An exposed phenylalanine marks the binding site on subunit 1 of the molybdopterin converting factor from Bacillota, the target of the 87-residue helical minibinder examined here. Every structure and effect described comes from computational prediction of the interface, and none is measured.

Target sequence: MKIEVRLFAYFREGRDKKYFMEINKENITSRHILEELNIKVEEVAILLINGRDGKVDTLLKDGDVLSLFPPVGGG

Starting binder: SKAAVARYIRRVRDETLRELSRIERRHGVDLRRLKRGMRRLADFFLGEVAKAPESDGYLLQDIVNALGVTVANRLRAAARIVRRAQQ

Predicted starting complex, target first:
């Protein structure tokens, strides 16, 4: 399957602002994507799947868009 | 456009802060931490808008959607504080 990943703020340092990742496995979640990008789950303040609030362990489908926002402190 | 999204973020920030202040007055609770957090998150999103290329409408839409999540979370947290204060 192919997943589009969009990165914001310091997640973009040393990376492109968006990626297309091709994954030849079943039962892929955002957690697997974060592991591939070497981003800790606790570093993600807002996780959007196709523009909607998502959970890290929700199964992804081919063509899904994952958007990742880091924390800003406070709150 | 980036300018329109920035204005929207500022409007949503101000409206949310006004609502949190109304909740403070009505229920006699302290929401200063939530208000500070809302201001910080709005500043963060304004920074992301400023960095976004004008032609990348997908990034701007993601920022707007993330703002909506933030507002919902702040209002839910305020409701929890009010509920605890009433026990």
């Amino acid at each position: 399957m192919k997943i589009e990943v969009r990165l914001f703020a310091y997640f973009r340092e040393g990376r492109d602002k968006k990626y297309f990742m091709e994954i030849n496995k079943e039962n892929i979640t955002s957690r697997h994507i974060l592991e591939e990008l070497n981003i800790k789950v606790e570093e993600v303040a807002i996780l959007l799947i196709n523009g909607r609030d998502g959970k890290v362990d929700t199964l992804l489908k081919d063509g899904d868009v994952l958007s990742l926002f880091p924390p800003v402190g406070g709150g | 456009s980036k300018a329109a999204v920035a204005r929207y973020i500022r409007r949503v920030r101000d409206e949310t802060l006004r609502e949190l202040s109304r909740i403070e007055r009505r229920h006699g609770v302290d929401l200063r931490r939530l208000k500070r957090g809302m201001r910080r998150l709005a500043d963060f999103f304004l920074g992301e808008v400023a960095k976004a290329p004008e032609s990348d409408g997908y990034l701007l839409q993601d920022i707007v959607n993330a703002l909506g999540v933030t507002v919902a979370n702040r209002l839910r947290a305020a409701a929890r504080i009010v509920r605890r204060a009433q026990q």

All replacements are in the binder. Each mutant is compared with the parent sequence, meaning the best design up to that point.

## Mutant 1

With asparagine in place of Phe45, in helix 2, one would expect weaker binding than from the starting design. An aromatic side chain is lost, but neither design is docked reliably enough for contacts to explain the difference.

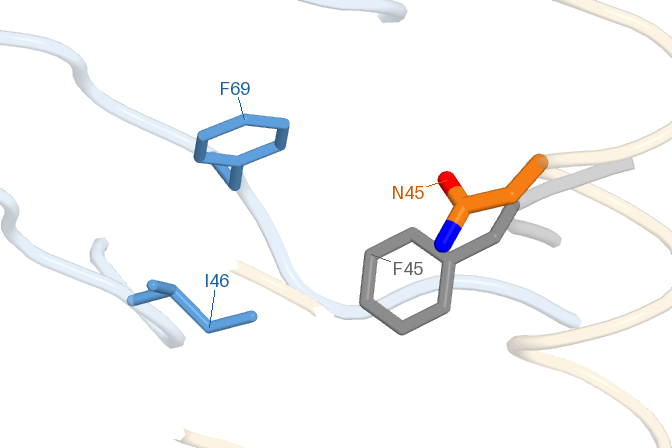
Asparagine (orange) in place of Phe45 (gray), with target Ile46 and Phe69 in blue. In every panel, a dashed line is a polar contact in that particular model; only those that persist from model to model count as bonds in the text.

## Mutant 2

The mutant with isoleucine in place of Glu48 (helix 2) and tyrosine in place of Asn65 (helix 3) is predicted to lose affinity. Its placement is also uncertain, and the two effects cannot be separated.

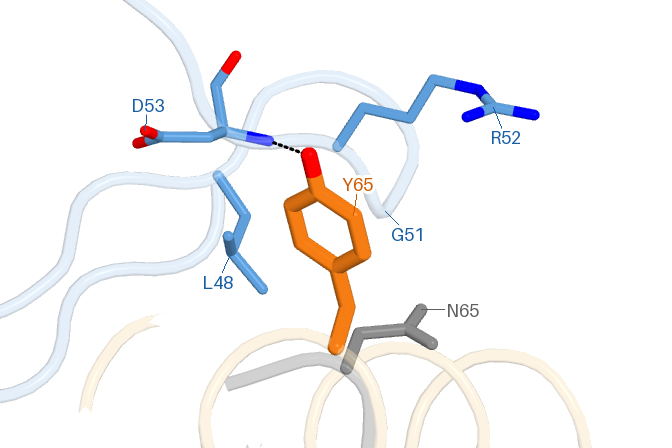
Tyrosine in place of Asn65, with target Leu48, Gly51, Arg52 and Asp53.

## Mutant 3

With valine in place of Leu41 and lysine in place of Glu48, the binder is expected to underperform the parent sequence. Helix 2 has one side chain shortened and one charge reversed, but no dependable complex shows which matters.

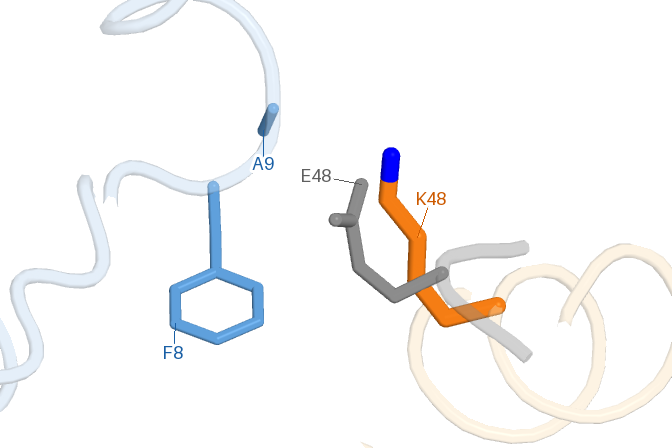
Lysine in place of Glu48, with target Phe8 and Ala9.

## Mutant 4

Glutamate in place of Leu59, in helix 3, gives what is predicted to be the stronger binder. The complex now has a well-defined arrangement, in which Glu59 rests against target Phe8 and forms a salt bridge with target Arg12. Glutamate plausibly suits both neighbours, offering methylene groups to the ring and a carboxylate to the positive charge. This mutant becomes the parent sequence.

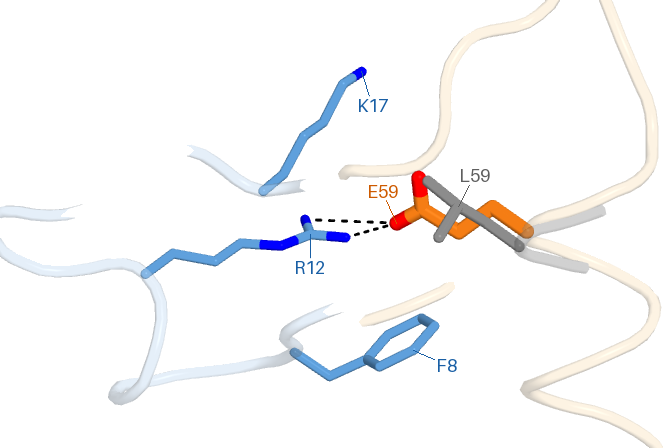
Glutamate in place of Leu59, with target Phe8, Arg12 and Lys17.

## Mutant 5

Alanine in place of Thr70, in helix 3, is computed to favor binding and is carried forward. Both side chains only graze target Ile46, so the contacts leave the gain unexplained. Alanine's greater preference for helices may contribute.

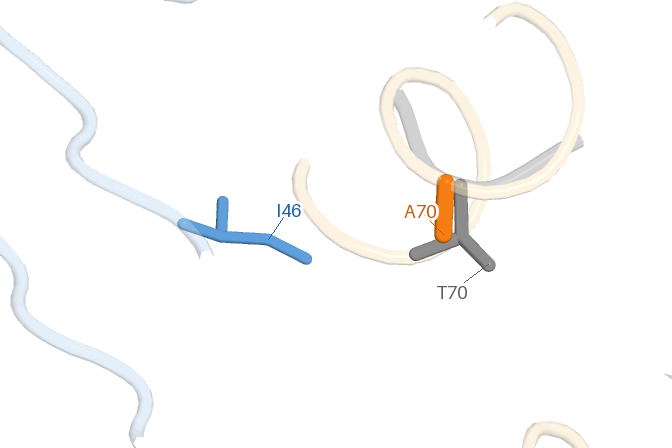
Alanine in place of Thr70, with target Ile46.

## Mutant 6

With glycine in place of Ala66, in helix 3, one would expect much weaker binding. Alanine sits against target Ile46 and Phe69, whereas glycine merely brushes target Ile46 and Leu48. Removing the methyl group probably leaves a gap in the hydrophobic packing and may also loosen the helix.

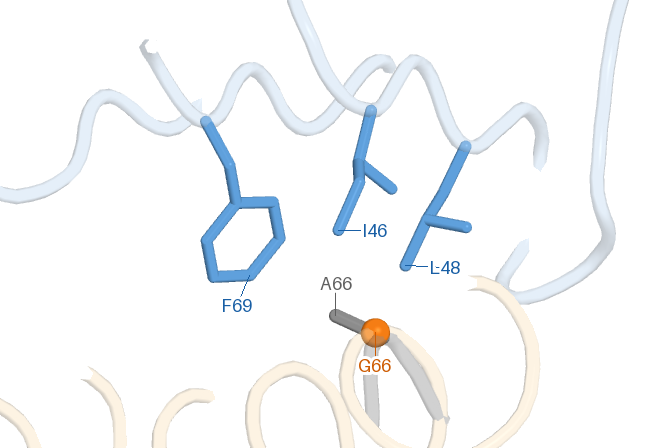
Glycine in place of Ala66, with target Ile46, Leu48 and Phe69.

## Mutant 7

Glutamine in place of Arg40 and aspartate in place of Glu48, both in helix 2, are predicted to cost affinity. Position 40 stays at the fringe of target Val72. Glu48 lies against target Ala9 and hydrogen-bonds to its backbone, while aspartate loses that bond and only skims target Phe8 and Ala9. Shorter reach is a plausible cause, though it is not tested alone.

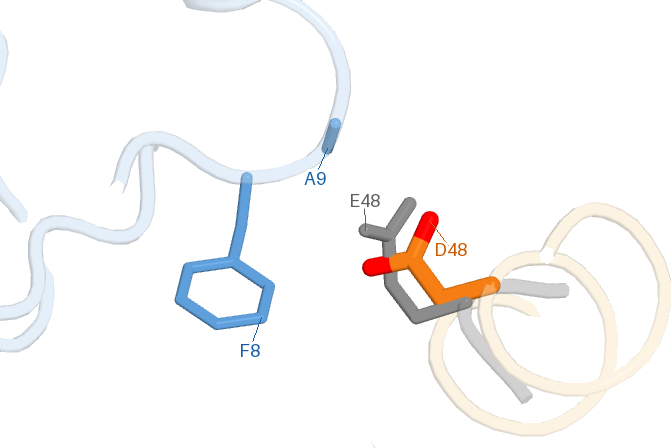
Aspartate in place of Glu48, with target Phe8 and Ala9.

## Mutant 8

With valine in place of Tyr58 and threonine in place of Ile63, the binder is expected to fall far behind the parent sequence. The contacts do not say why: position 58 still meets target Arg6, and position 63 still lightly touches target Phe8 and Phe69. These smaller side chains on helix 3 may bury less surface.

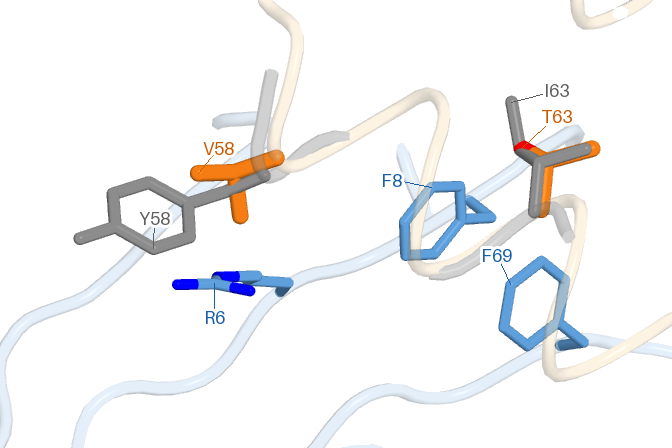
Valine in place of Tyr58 and threonine in place of Ile63, with target Arg6, Phe8 and Phe69.

## Mutant 9

Against the parent sequence, the mutant with aspartate in place of Glu59 is modelled as the weaker binder. It pairs with target Arg6, giving up both the bridge to target Arg12 and the packing against target Phe8. Since the charge is unchanged, side-chain length appears to matter here.

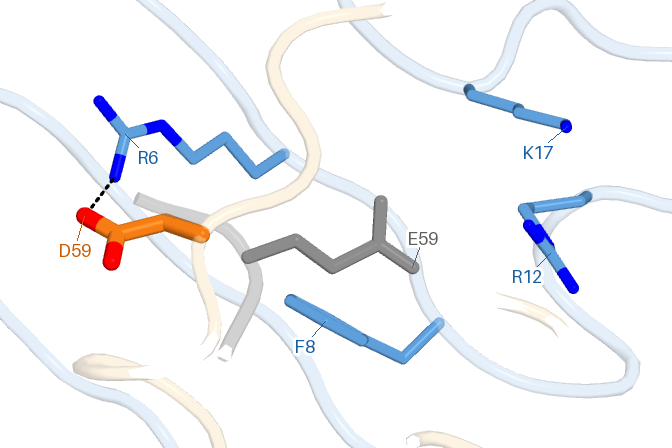
Aspartate in place of Glu59, with target Arg6, Phe8 and Arg12.

## Mutant 10

Histidine in place of both Gly37 (helix 2) and Asp62 (helix 3) is computed to be strongly unfavorable. Position 37 makes no lasting contact in either form. His62 keeps the aspartate's hydrogen bond to target Ser67, but trades a salt bridge with target Arg6 and packing on target Phe8 for contact with target Gly51. Elsewhere, binder Asp56 pairs with target Arg6 and binder Tyr58 reaches target Val65, evidently without compensating. Either histidine could be responsible.

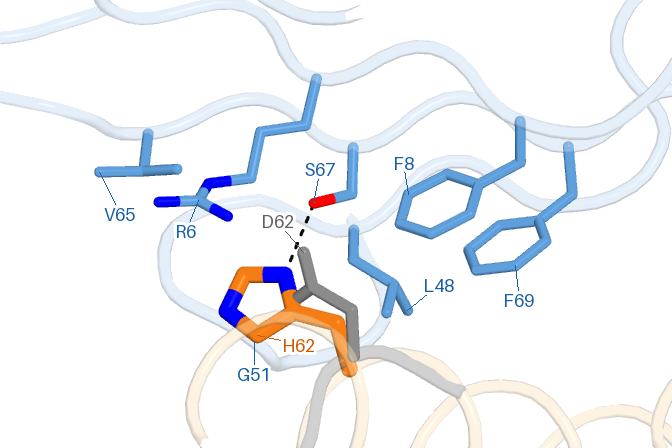
Histidine in place of Asp62, with target Arg6, Phe8, Gly51 and Ser67.

## Mutant 11

With tyrosine in place of Asn65, now on its own, one would expect far weaker binding. Asparagine fits against target Gly51 and hydrogen-bonds to its backbone, whereas the mutant cannot be placed with confidence. The ring is probably too bulky for so close an approach to the target loop.

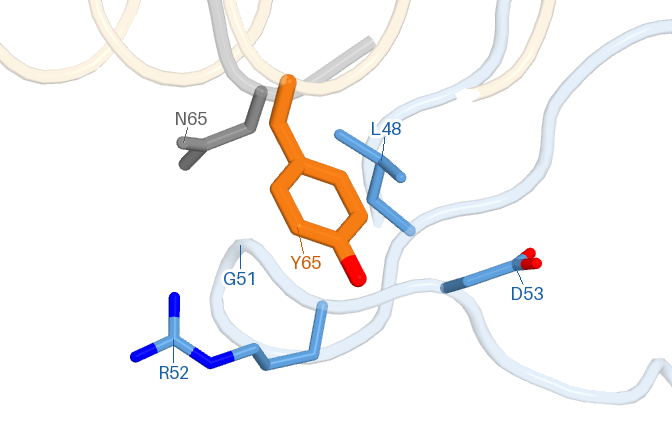
Tyrosine in place of Asn65, with target Leu48, Gly51, Arg52 and Asp53.

## Mutant 12

The mutant with proline in place of Leu41 is predicted to keep about the same affinity, and is not carried forward. Both residues lean on target Val72. Proline usually disturbs helices, but its nonpolar ring seems adequate for this contact.

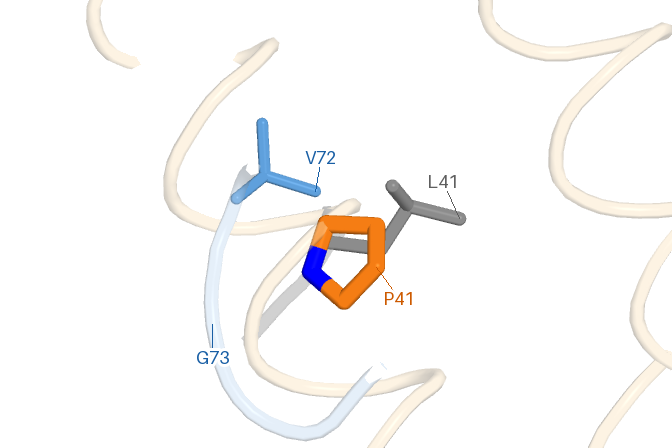
Proline in place of Leu41, with target Val72 and Gly73.

## Mutant 13

As long as it carries tyrosine in place of Glu48, the binder is expected to trail the parent sequence. Tyrosine settles against target Phe8, and binder Asp56 gains a salt bridge to target Lys17, but the packing and hydrogen bond at target Ala9 disappear. As with aspartate here, losing that bond may explain the decline.

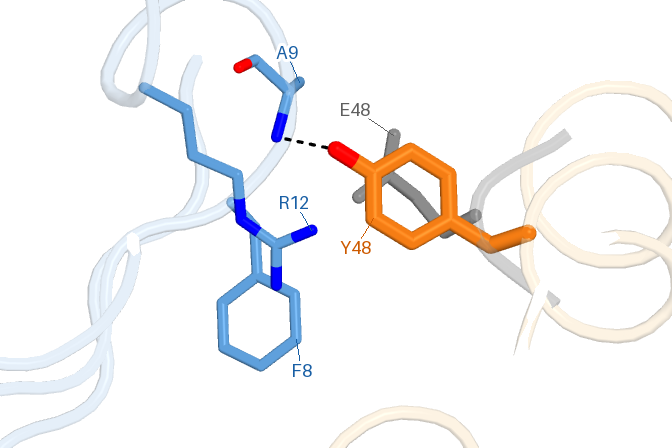
Tyrosine in place of Glu48, with target Phe8, Ala9 and Arg12.

## Mutant 14

Tyrosine in place of both Glu48 and Val69 gives a much weaker predicted binder, with no reliable docking. In the parent sequence, Glu48 holds target Ala9, while Val69, in helix 3, abuts target Ile46 and Asp53. The loss exceeds that from Tyr48 alone, suggesting that a large ring at binder position 69 fits poorly in this background.

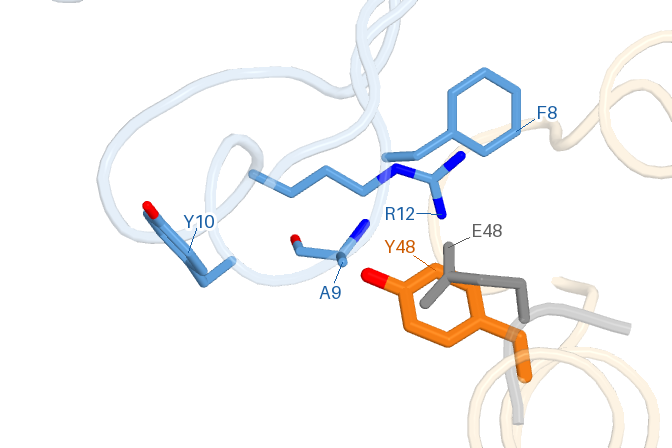
Tyrosine in place of Glu48, overlaid on the parent's pose, with target Phe8, Ala9, Tyr10 and Arg12.

## Mutant 15

Valine in place of Asp62 together with arginine in place of Asn73, both in helix 3, is computed to be strongly favorable. Position 62 gives up its polar links to target Arg6 and Ser67 and now packs against target Phe69 as well as Phe8. Arg73 hydrogen-bonds to the backbone of target Ala45, where asparagine had no steady partner.

Elsewhere in the binder, Asp56 takes over the bridge to target Arg6, Glu48 gains contact with target Phe8 and Tyr58 with target Val65, while Asn65 loses its packing on target Gly51. Valine plausibly suits the two rings better than a partly buried charge, but neither replacement can be credited alone. Both enter the parent sequence.

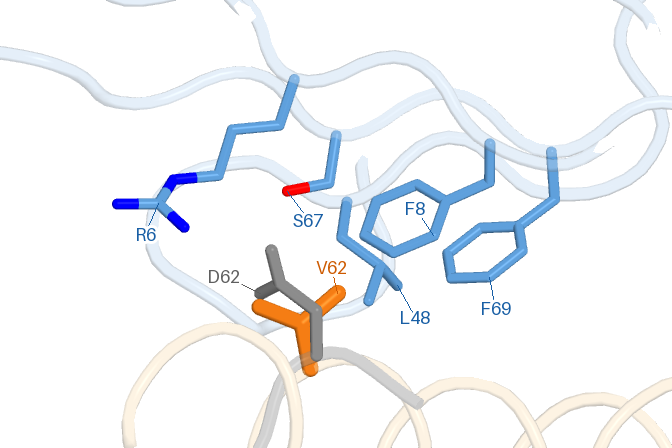
Valine in place of Asp62, with target Arg6, Phe8, Ser67 and Phe69.

## Mutant 16

With asparagine in place of Phe45 in this new background, one would expect much weaker binding. The binder's ring lies against target Phe69, whereas asparagine finds no stable contact, probably leaving part of that hydrophobic surface uncovered.

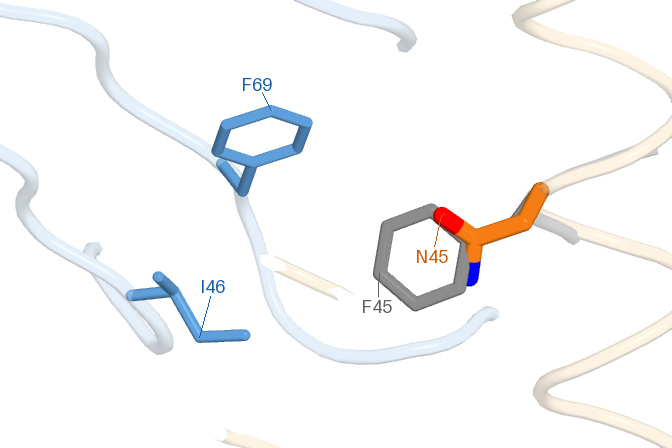
Asparagine in place of Phe45, with target Ile46 and Phe69.

## Mutant 17

The mutant with tyrosine in place of both Phe45 and the loop residue Asp56 is predicted to lose much of its affinity, and its placement becomes uncertain. One replacement adds a hydroxyl to the ring that met target Phe69, and the other removes the charge that paired with target Arg6. Either or both could account for the loss.

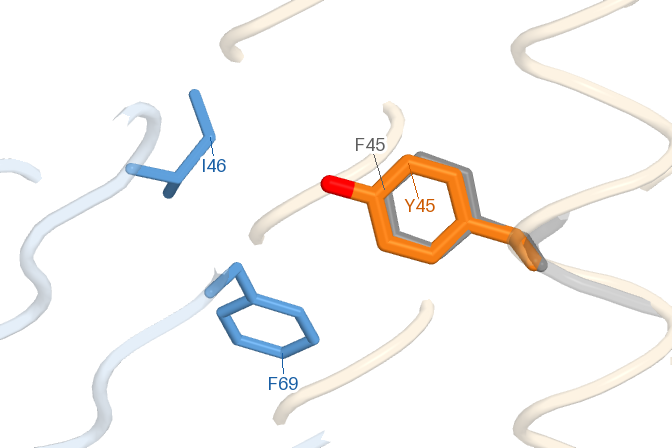
Tyrosine in place of Phe45, with target Ile46 and Phe69.

## Mutant 18

With serine in place of Leu41, the binder is expected to underperform the parent sequence. Leucine presses against target Val72, which the small, polar serine hardly reaches. Given the earlier tolerance of proline, nonpolar contact seems to count for more here than leucine's exact shape.

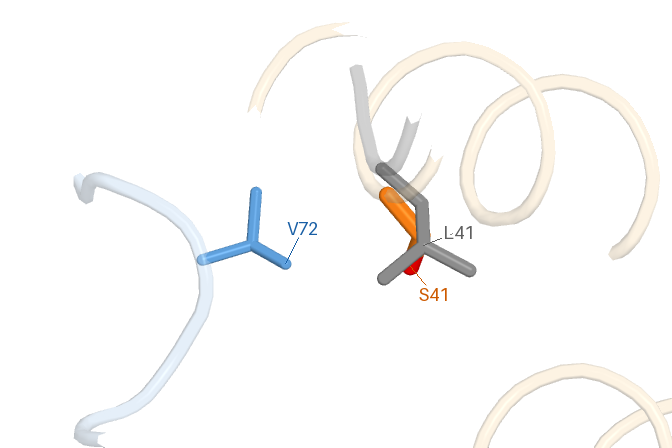
Serine in place of Leu41, with target Val72.

## Mutant 19

Relative to the parent sequence, arginine in place of Val62 gives a far weaker predicted binder. Valine nestles against target Phe8 and Phe69, but the mutant has no trustworthy docked structure. A long, positive side chain probably crowds these rings and may be repelled by target Arg6.

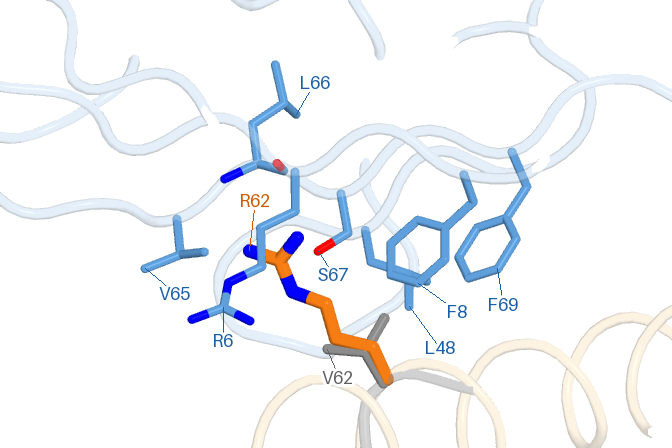
Arginine in place of Val62, overlaid on the parent's pose, with target Arg6, Phe8 and Phe69.

## What the predictions favor

The best design overall is mutant 15, which has a confidently modelled interface and is predicted to bind far better than the start. It carries glutamate in place of Leu59, valine in place of Asp62, alanine in place of Thr70 and arginine in place of Asn73.

Final binder: SKAAVARYIRRVRDETLRELSRIERRHGVDLRRLKRGMRRLADFFLGEVAKAPESDGYELQVIVNALGVAVARRLRAAARIVRRAQQ

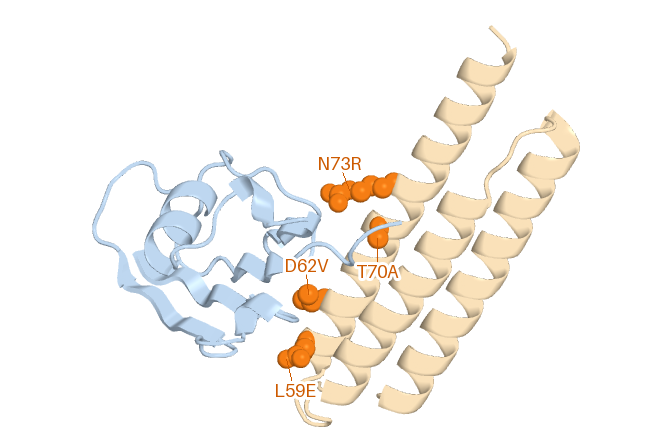
The final complex, with the target pale blue, the binder pale orange and side chains that differ from the start as orange spheres.

The predictions favor a closely fitted nonpolar cover for target Phe8, Ile46 and Phe69, supplied by the binder's aromatic Phe45 and aliphatic Val62, Ile63 and Ala66. Binder Leu41 and Phe44 extend this cover to target Val72, while Tyr58 lies on target Arg6 and Val65, and Val69 on target Asp53. At binder position 70, alanine is preferred to threonine.

Around this centre, they favor polar side chains of suitable reach. Binder Asp56 and Glu59 pair with target Arg6 and Arg12, and binder Glu48, Asn65 and Arg73 hydrogen-bond to the target backbone at Ala9, Gly51 and Ala45, respectively.

The changes to avoid in the binder, by these predictions, are small polar residues at 41 or 45, glycine at 66, arginine at 62, tyrosine at 48 or 65, and a shorter acid at 59 or, less certainly, at 48.